# Editing a minibinder against non-heme chloroperoxidase

The target is the non-heme chloroperoxidase of *Actinoplanes*.

Target sequence: MPYVRNRLYYSDEGSGSPVVLVGAGWEEQARALRAAGHRVIGFDRRSGLSSPYGVEVLAEDLDALLEQLDLTGCVLAGSSAGAGDVVRYLEKHGSGRVRKVVLAAGVTPFLMRTDGNPDGVDEADLAGIEGRAEHGFGDAGRVDFRAGLIRLDVPVLLLHGDEDALLPIDATAHRLPDLVADLRYEVIPGGPHDLGRAEPDLVNRYMLEFCAS

Starting binder: MKSLIILIIEGPEGFSVEKRRTVDGVVVIKRFTISLRSGLISLVRYIIRLSPDYDILVIFRRER

A model of the two together, with the target as the first chain:
């Protein structure tokens, strides 16, 4: 049994070109995407697999899901720690099933404070993030996604709120223009961490435009 | 010698940005788009703050 469907909570609704939503907070986007003629798959990091599962395991679970459903030409959209899962998946498995990527309020490229990321978070900040993340954060805050981001070979839509208090924009999204080759970057003014719920109309518009093109 | 040129072209749907970074003769160019002026300003301020040893030129143009 290569796929772990009984351990992995996911949804699969609608028809048309597939969009896979990884992480929390996509409910408004899922509705808008289905209404626009997309098949929407929701992949939940909380499917009974608690905090010991890291980005590596979740990227493999994502690969197993895409294989089980035989998805091709899909858009992968990752929020928060889910953005790391998407980048790790593409780094390991390539883009053969994927035509575009969305990264929303994401943990990438590398969250922790270093000389190369002076706006990064410290250990106390990370502990707070791990305690507040809706779908579990795992090891995402400690993974370096830069190699995977440099190798991305599909169009990327980057969404981030400039008032994200959980994953500050200066520590994360503002660093991706240096790494991602084909980037559309949308800074959501006043946007908090929970973008899809807080700014549904703007996030829906950007995603629908990006997924249609 | 460190230099940074940020070329910003405003069009009807937002901004095209080209960032040209030169360090000791090695040139790296990154291109991306951003729709909102507030986001562009936030990003440019971030880039300038993290480039304290660079000769920086920001060029703004509007599509005709």
């Amino acid at each position: 049994m290569p796929y772990v469907r009984n351990r992995l909570y996911y949804s699969d609704e609608g028809s048309g070109s597939p969009v896979v939503l990884v992480g929390a907070g996509w409910e408004e986007q899922a509705r808008a995407l289905r209404a626009a003629g997309h098949r929407v798959i929701g992949f939940d990091r909380r499917s009974g697999l608690s905090s010991p599962y890291g980005v590596e395991v979740l990227a493999e679970d994502l690969d197993a899901l895409l294989e089980q459903l035989d998805l091709t030409g899909c858009v992968l959209a990752g929020s928060s720690a889910g953005a790391g899962d998407v980048v790790r998946y593409l780094e390991k498995h390539g883009s053969g099933r994927v035509r575009k990527v969305v990264l929303a309020a994401g943990v990438t490229p590398f969250l922790m404070r270093t000389d190369g990321n002076p706006d990064g978070v410290d250990e106390a900040d990370l502990a707070g993030i791990e305690g507040r993340a809706e779908h579990g954060f795992g090891d995402a805050g400690r993974v370096d996604f830069r190699a995977g981001l440099i190798r991305l070979d599909v169009p990327v839509l980057l969404l981030h709120g400039d008032e994200d208090a959980l994953l500050p924009i200066d520590a994360t999204a503002h660093r991706l223009p240096d790494l991602v080759a084909d980037l559309r970057y949308e800074v959501i003014p006043g946007g908090p961490h929970d973008l899809g719920r807080a700014e549904p109309d703007l996030v829906n518009r950007y995603m629908l435009e990006f997924c249609a093109s | 010698m460190k230099s940074l040129i940020i070329l910003i072209i405003e069009g009807p749907e937002g901004f095209s940005v080209e960032k040209r970074r030169t360090v000791d003769g090695v040139v790296v160019i990154k291109r991306f788009t951003i729709s909102l002026r507030s986001g562009l300003i936030s990003l440019v301020r971030y880039i300038i703050r993290l480039s304290p040893d660079y000769d920086i030129l920001v060029i703004f143009r509007r599509e005709r």

Nothing here has been measured in the laboratory: all structures and effects on binding are computed predictions.

## Step 1. F32L, I34L and S38H

Together, F32L, I34L and S38H are predicted to diminish binding sharply. On the binder's third strand, L32 keeps the phenylalanine's contacts with target P177 and L183 and adds Y185, against which L34 also rests, as the isoleucine did. In the binder's helix, H38 gains a hydrogen bond to target D162, while R49 loses its salt bridge to target D119. These mixed changes do not explain so large a setback, and the starting design remains the current lead.

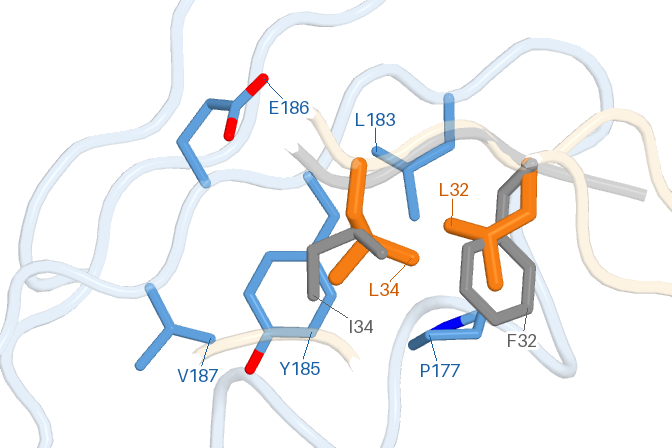
F32L and I34L near target P177, L183 and Y185, with old side chains in gray, new ones in orange and target residues in blue. Here and below, any dashes link polar atoms that lie close in one sampled model; the text counts only contacts that most of the models share.

## Step 2. L43N, Y46F and R49I

With the helix edits L43N, Y46F and R49I, the design is expected to be a much weaker binder. It cannot be placed reliably on the target. In the current lead, L43 lies against target H174 and Y185, Y46 covers target D170, H174 and R175, and R49 pairs with target D119 and D170. Making a packing residue polar while removing a complementary charge is a plausible cause.

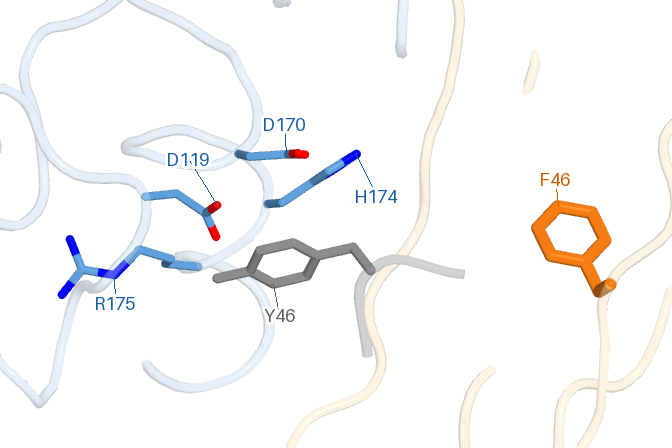
Y46F, overlaid on the earlier design's pose, beside target D170, H174 and R175.

## Step 3. F32M, T33V and S38T

A much weaker binder is also expected from F32M, T33V and S38T. Binder M32 still meets target P177 but loses L183. V33 preserves the backbone hydrogen bonds that pair the third strand with target L183 and Y185, and T38, like the serine, only grazes target P189. Thinner packing and the loss of binder R49's bridge to target D119 may contribute, but no single edit can be blamed.

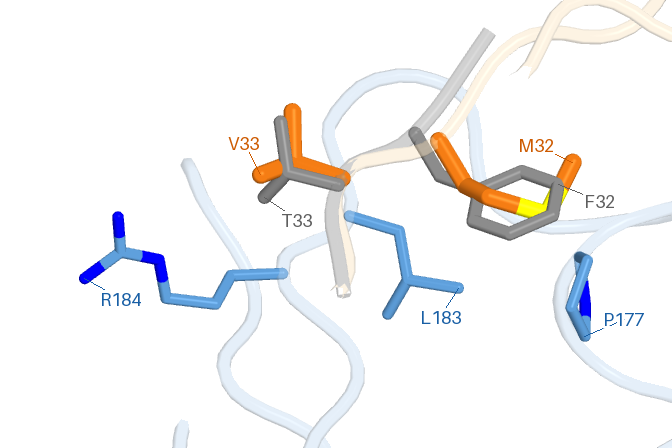
T33V and F32M with target P177, L183 and R184.

## Step 4. L43T and R49F

The pair L43T and R49F is predicted to diminish binding severely. No dependable bound structure emerges. As in step 2, binder position 43 turns polar and position 49 loses the charge that faces two target aspartates. The repetition suggests that at least one of these features matters, even with binder Y46 intact.

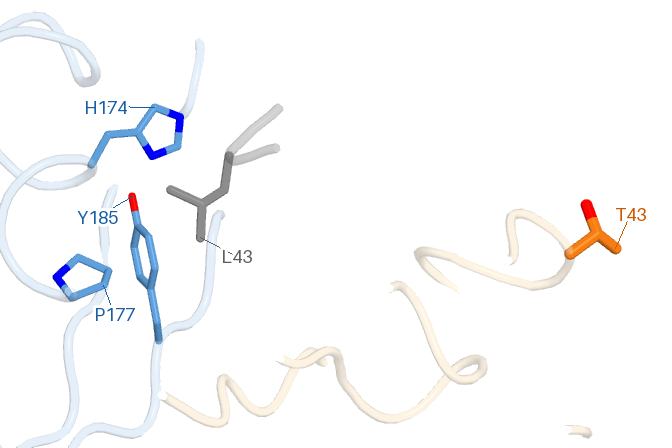
L43T, superimposed on the earlier design's pose, near target H174, P177 and Y185.

## Step 5. K30R and F32M

K30R and F32M leave predicted binding essentially unchanged, so neither is kept. Binder R30 rests on target D178 as the lysine did and adds a hydrogen bond to its backbone. M32 now reaches target P177, L183 and Y185. Methionine therefore seems tolerable here, which points to its companion edits, or the combination, in step 3.

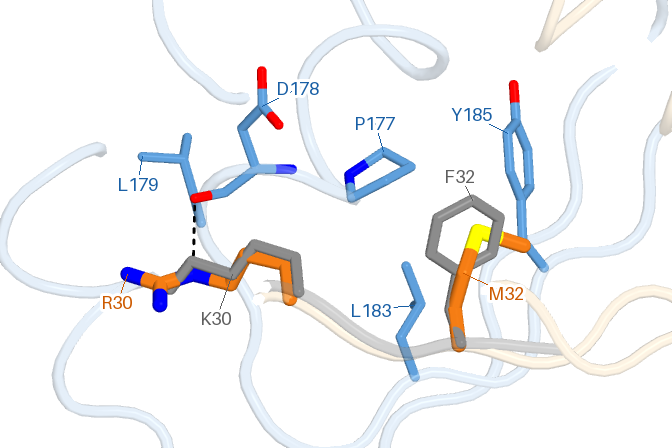
F32M and K30R beside target P177, D178, L183 and Y185.

## Step 6. F32L and I34V

Combining F32L with I34V is expected to give a weaker binder. L32 packs as in step 1, but V34, one carbon smaller than isoleucine, scarcely reaches target Y185. Binder R49 again loses target D119. Reduced cover of the tyrosine ring may be part of the cost.

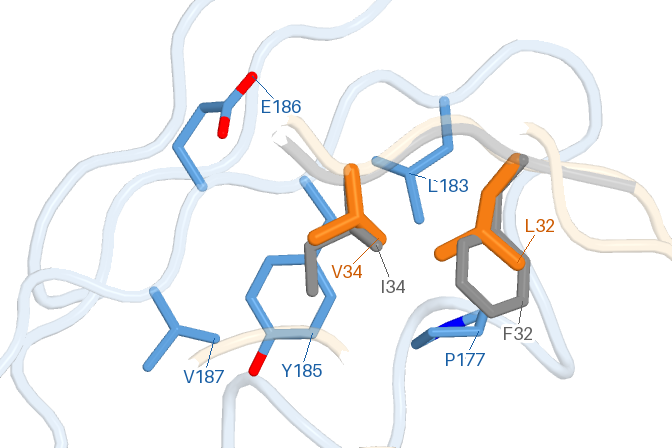
F32L and I34V near target P177, L183, Y185 and E186.

## Step 7. K19R and L43F

The edits K19R and L43F are predicted to make little difference to binding and are set aside. On the binder's second strand, R19 retains the salt bridge to target D178 and adds packing and a hydrogen bond to the backbone of target P177. F43 stays on target H174 but trades Y185 for P177, so this site appears to accommodate a larger nonpolar group.

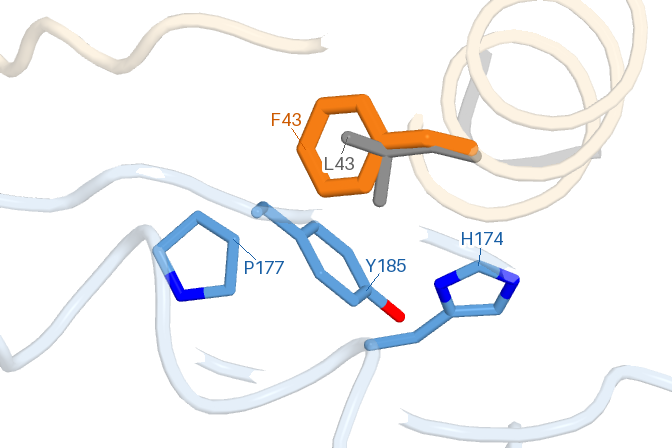
L43F with target H174, P177 and Y185.

## Step 8. L43V and Y46H

L43V and Y46H are predicted to boost binding, and both enter the current lead. Binder V43 maintains the leucine's contacts with target H174 and Y185. H46 gives up target R175, still packs against D170 and H174, and gains a hydrogen bond to D170. An imidazole NH suits a carboxylate, making that bond a plausible source of the gain, although the two edits are not tested separately.

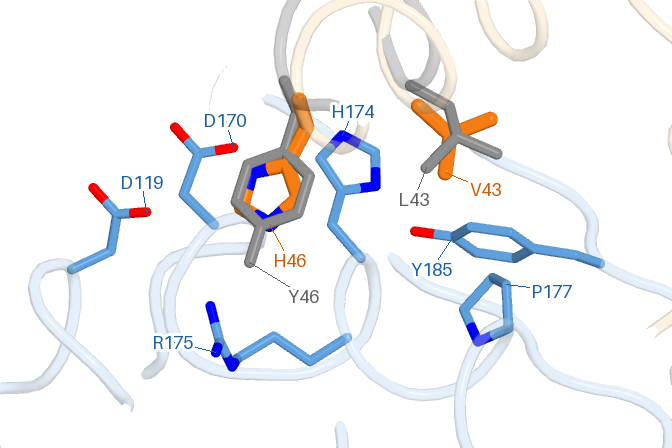
Y46H and L43V beside target D170, H174, R175 and Y185.

## Step 9. K30N and G39D

Adding K30N and G39D to the new lead is predicted to diminish binding. N30 hydrogen-bonds to the backbone of target L179 and V180 but lacks the lysine's packing on D178. In the helix, D39 brings a negative charge near target D162. Repulsion may shift the binder, which would fit the contacts lost by its nearby S35, L36 and S42.

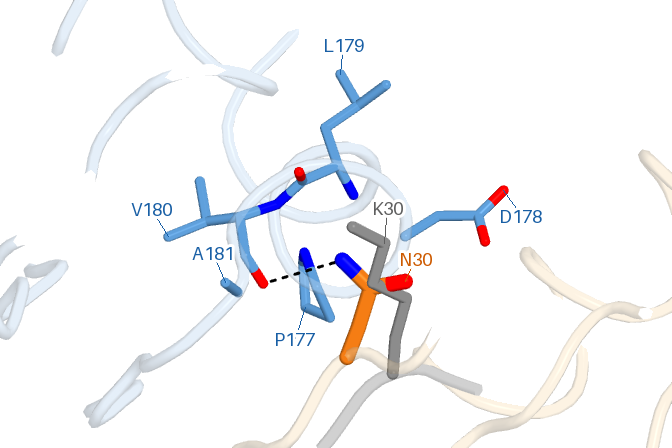
K30N near target D178, L179 and V180.

## Step 10. R21L, V43A and H46Y

The variant carrying R21L, V43A and H46Y is expected to be a weaker binder. Each edit removes something. L21, on the second strand, forfeits a salt bridge to target D178, and A43 hardly reaches target H174 and Y185. Y46 regains target R175 but loses the hydrogen bond to D170. Any of these losses could contribute.

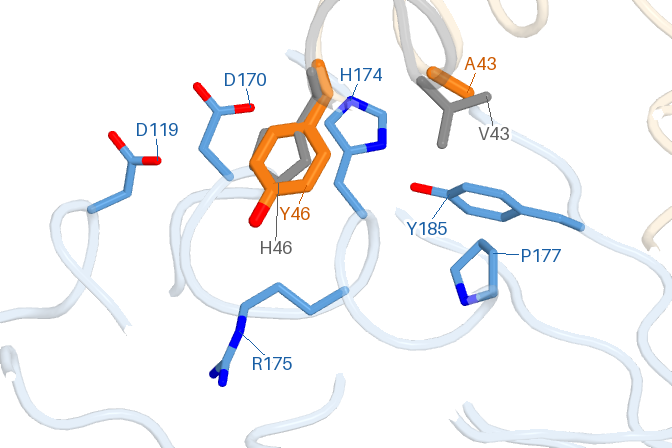
H46Y and V43A with target D170, H174, R175 and Y185.

## Step 11. R31E and H46Y

R31E with H46Y is predicted to diminish binding greatly. The bound arrangement becomes uncertain. Designs with Y46 have docked before, so suspicion falls on the charge reversal in the third strand. Binder R31 only brushes target V180, A181 and L183, which explains little, but a glutamate may be unwelcome near this acidic target surface.

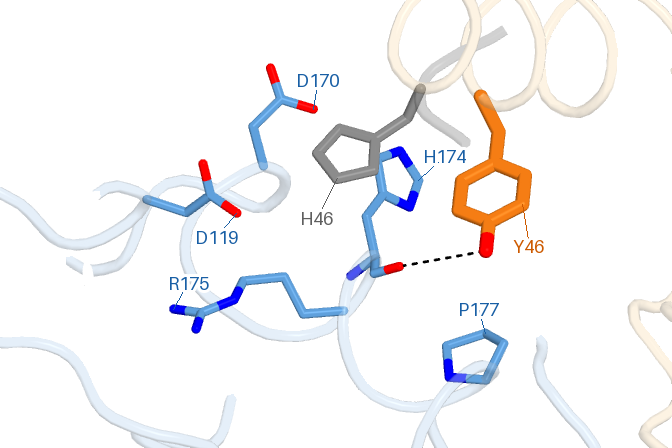
H46Y, laid onto the earlier design's pose, near target D170, H174 and R175.

## Step 12. F32W, I34L and S38G

A far weaker binder is expected from F32W, I34L and S38G. The bulky W32 adds contact with target Y185, while L34 largely withdraws from it. G38 remains marginal to target P189, and glycine tends to destabilize helices. Binder R21 and R49 lose their bridges to target D178 and D119, respectively, suggesting that the disturbance spreads across the interface.

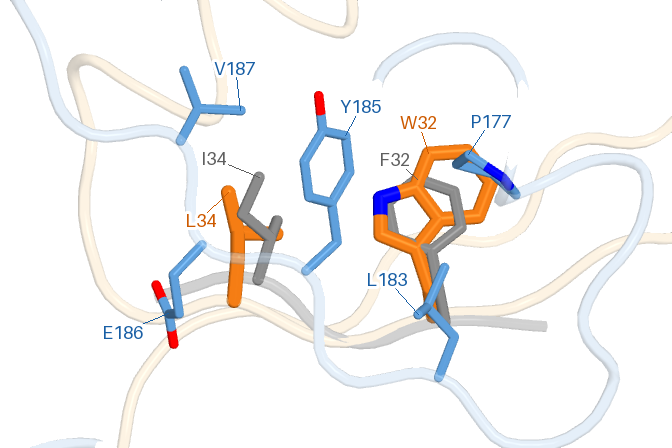
F32W and I34L beside target P177, L183, Y185 and E186.

## Step 13. K19L, S35R and L50E

With K19L, S35R and L50E, the design is expected to be a stronger binder and becomes the current lead. In the loop after the third strand, R35 loses the serine's side-chain hydrogen bond to target E186 but keeps the backbone one. Its long side chain lies on target Y206 and forms a salt bridge with E209, despite the like charge of target R184 nearby.

Binder L19 packs against target P177 and D178 without the lysine's salt bridge. At the helix end, E50 puts a negative charge near target D119, and binder R49 loses its bridge to that residue. S35R thus looks the likeliest contributor, though no variant isolates it.

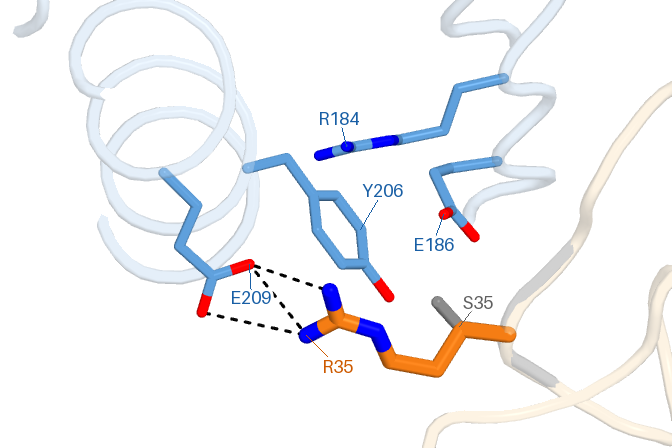
S35R among target R184, E186, Y206 and E209.

## Step 14. L36T and S51N

The loop edits L36T and S51N are predicted to diminish binding. The smaller, more polar T36 loses the leucine's packing on target P189 and merely skims V187, while binder K30 stops packing on target L179. Neither residue at binder position 51 makes a lasting contact, so L36T is the more probable cause.

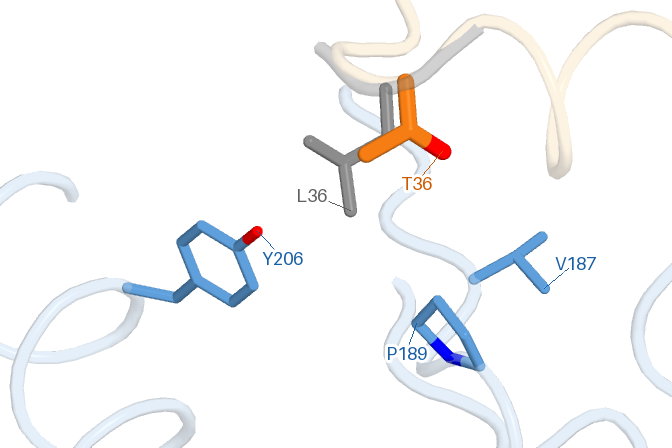
L36T near target V187, P189 and Y206.

## Step 15. K30H, I34K and R35E

K30H, I34K and R35E are expected to yield a much weaker binder. With no trustworthy complex to inspect, the old contacts offer the only clues. H30 replaces a lysine that engages target D178 and L179, K34 puts a charge where isoleucine covers target Y185, and E35 would probably repel target E209.

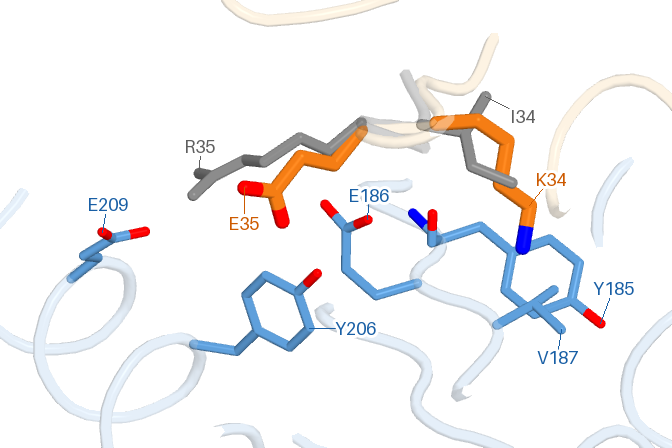
R35E and I34K, overlaid on the earlier design's pose, beside target Y185, E186, Y206 and E209.

## The final design and what the target favors

The best design overall comes from step 13 and carries K19L, S35R, L43V, Y46H and L50E.

Final binder: MKSLIILIIEGPEGFSVELRRTVDGVVVIKRFTIRLRSGLISVVRHIIRESPDYDILVIFRRER

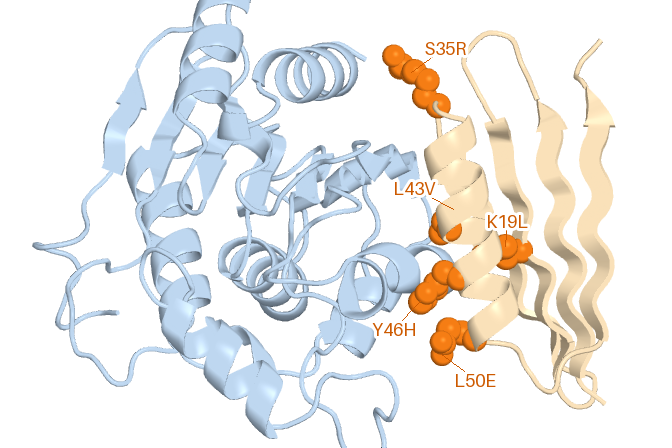
The final complex, with the target in pale blue, the binder in pale orange and side chains that differ from the start as orange spheres.

The predictions favor a binder strand that pairs with target L183 and Y185 through the backbone of position 33. Nonpolar side chains accompany it: binder F32 and I34 cover target P177, L183 and Y185, and L36 covers target P189. Methionine can be tolerated at 32, whereas every variant that replaces I34 fares worse, always alongside other edits.

Along the binder's helix, they favor a nonpolar residue larger than alanine at 43, histidine at 46 and arginine at 49, the last two facing target D170. The bridge to target D119 appears dispensable. Elsewhere, long basic side chains suit the acidic surface, with binder R21 and K30 at target D178 and binder R35 at target E209.

The predictions disfavor combinations that put polar residues at binder positions 34, 36 or 43, remove the charge at 49, or introduce acids at 31, 35 or 39. Because the edits come in groups, each of these preferences remains an inference.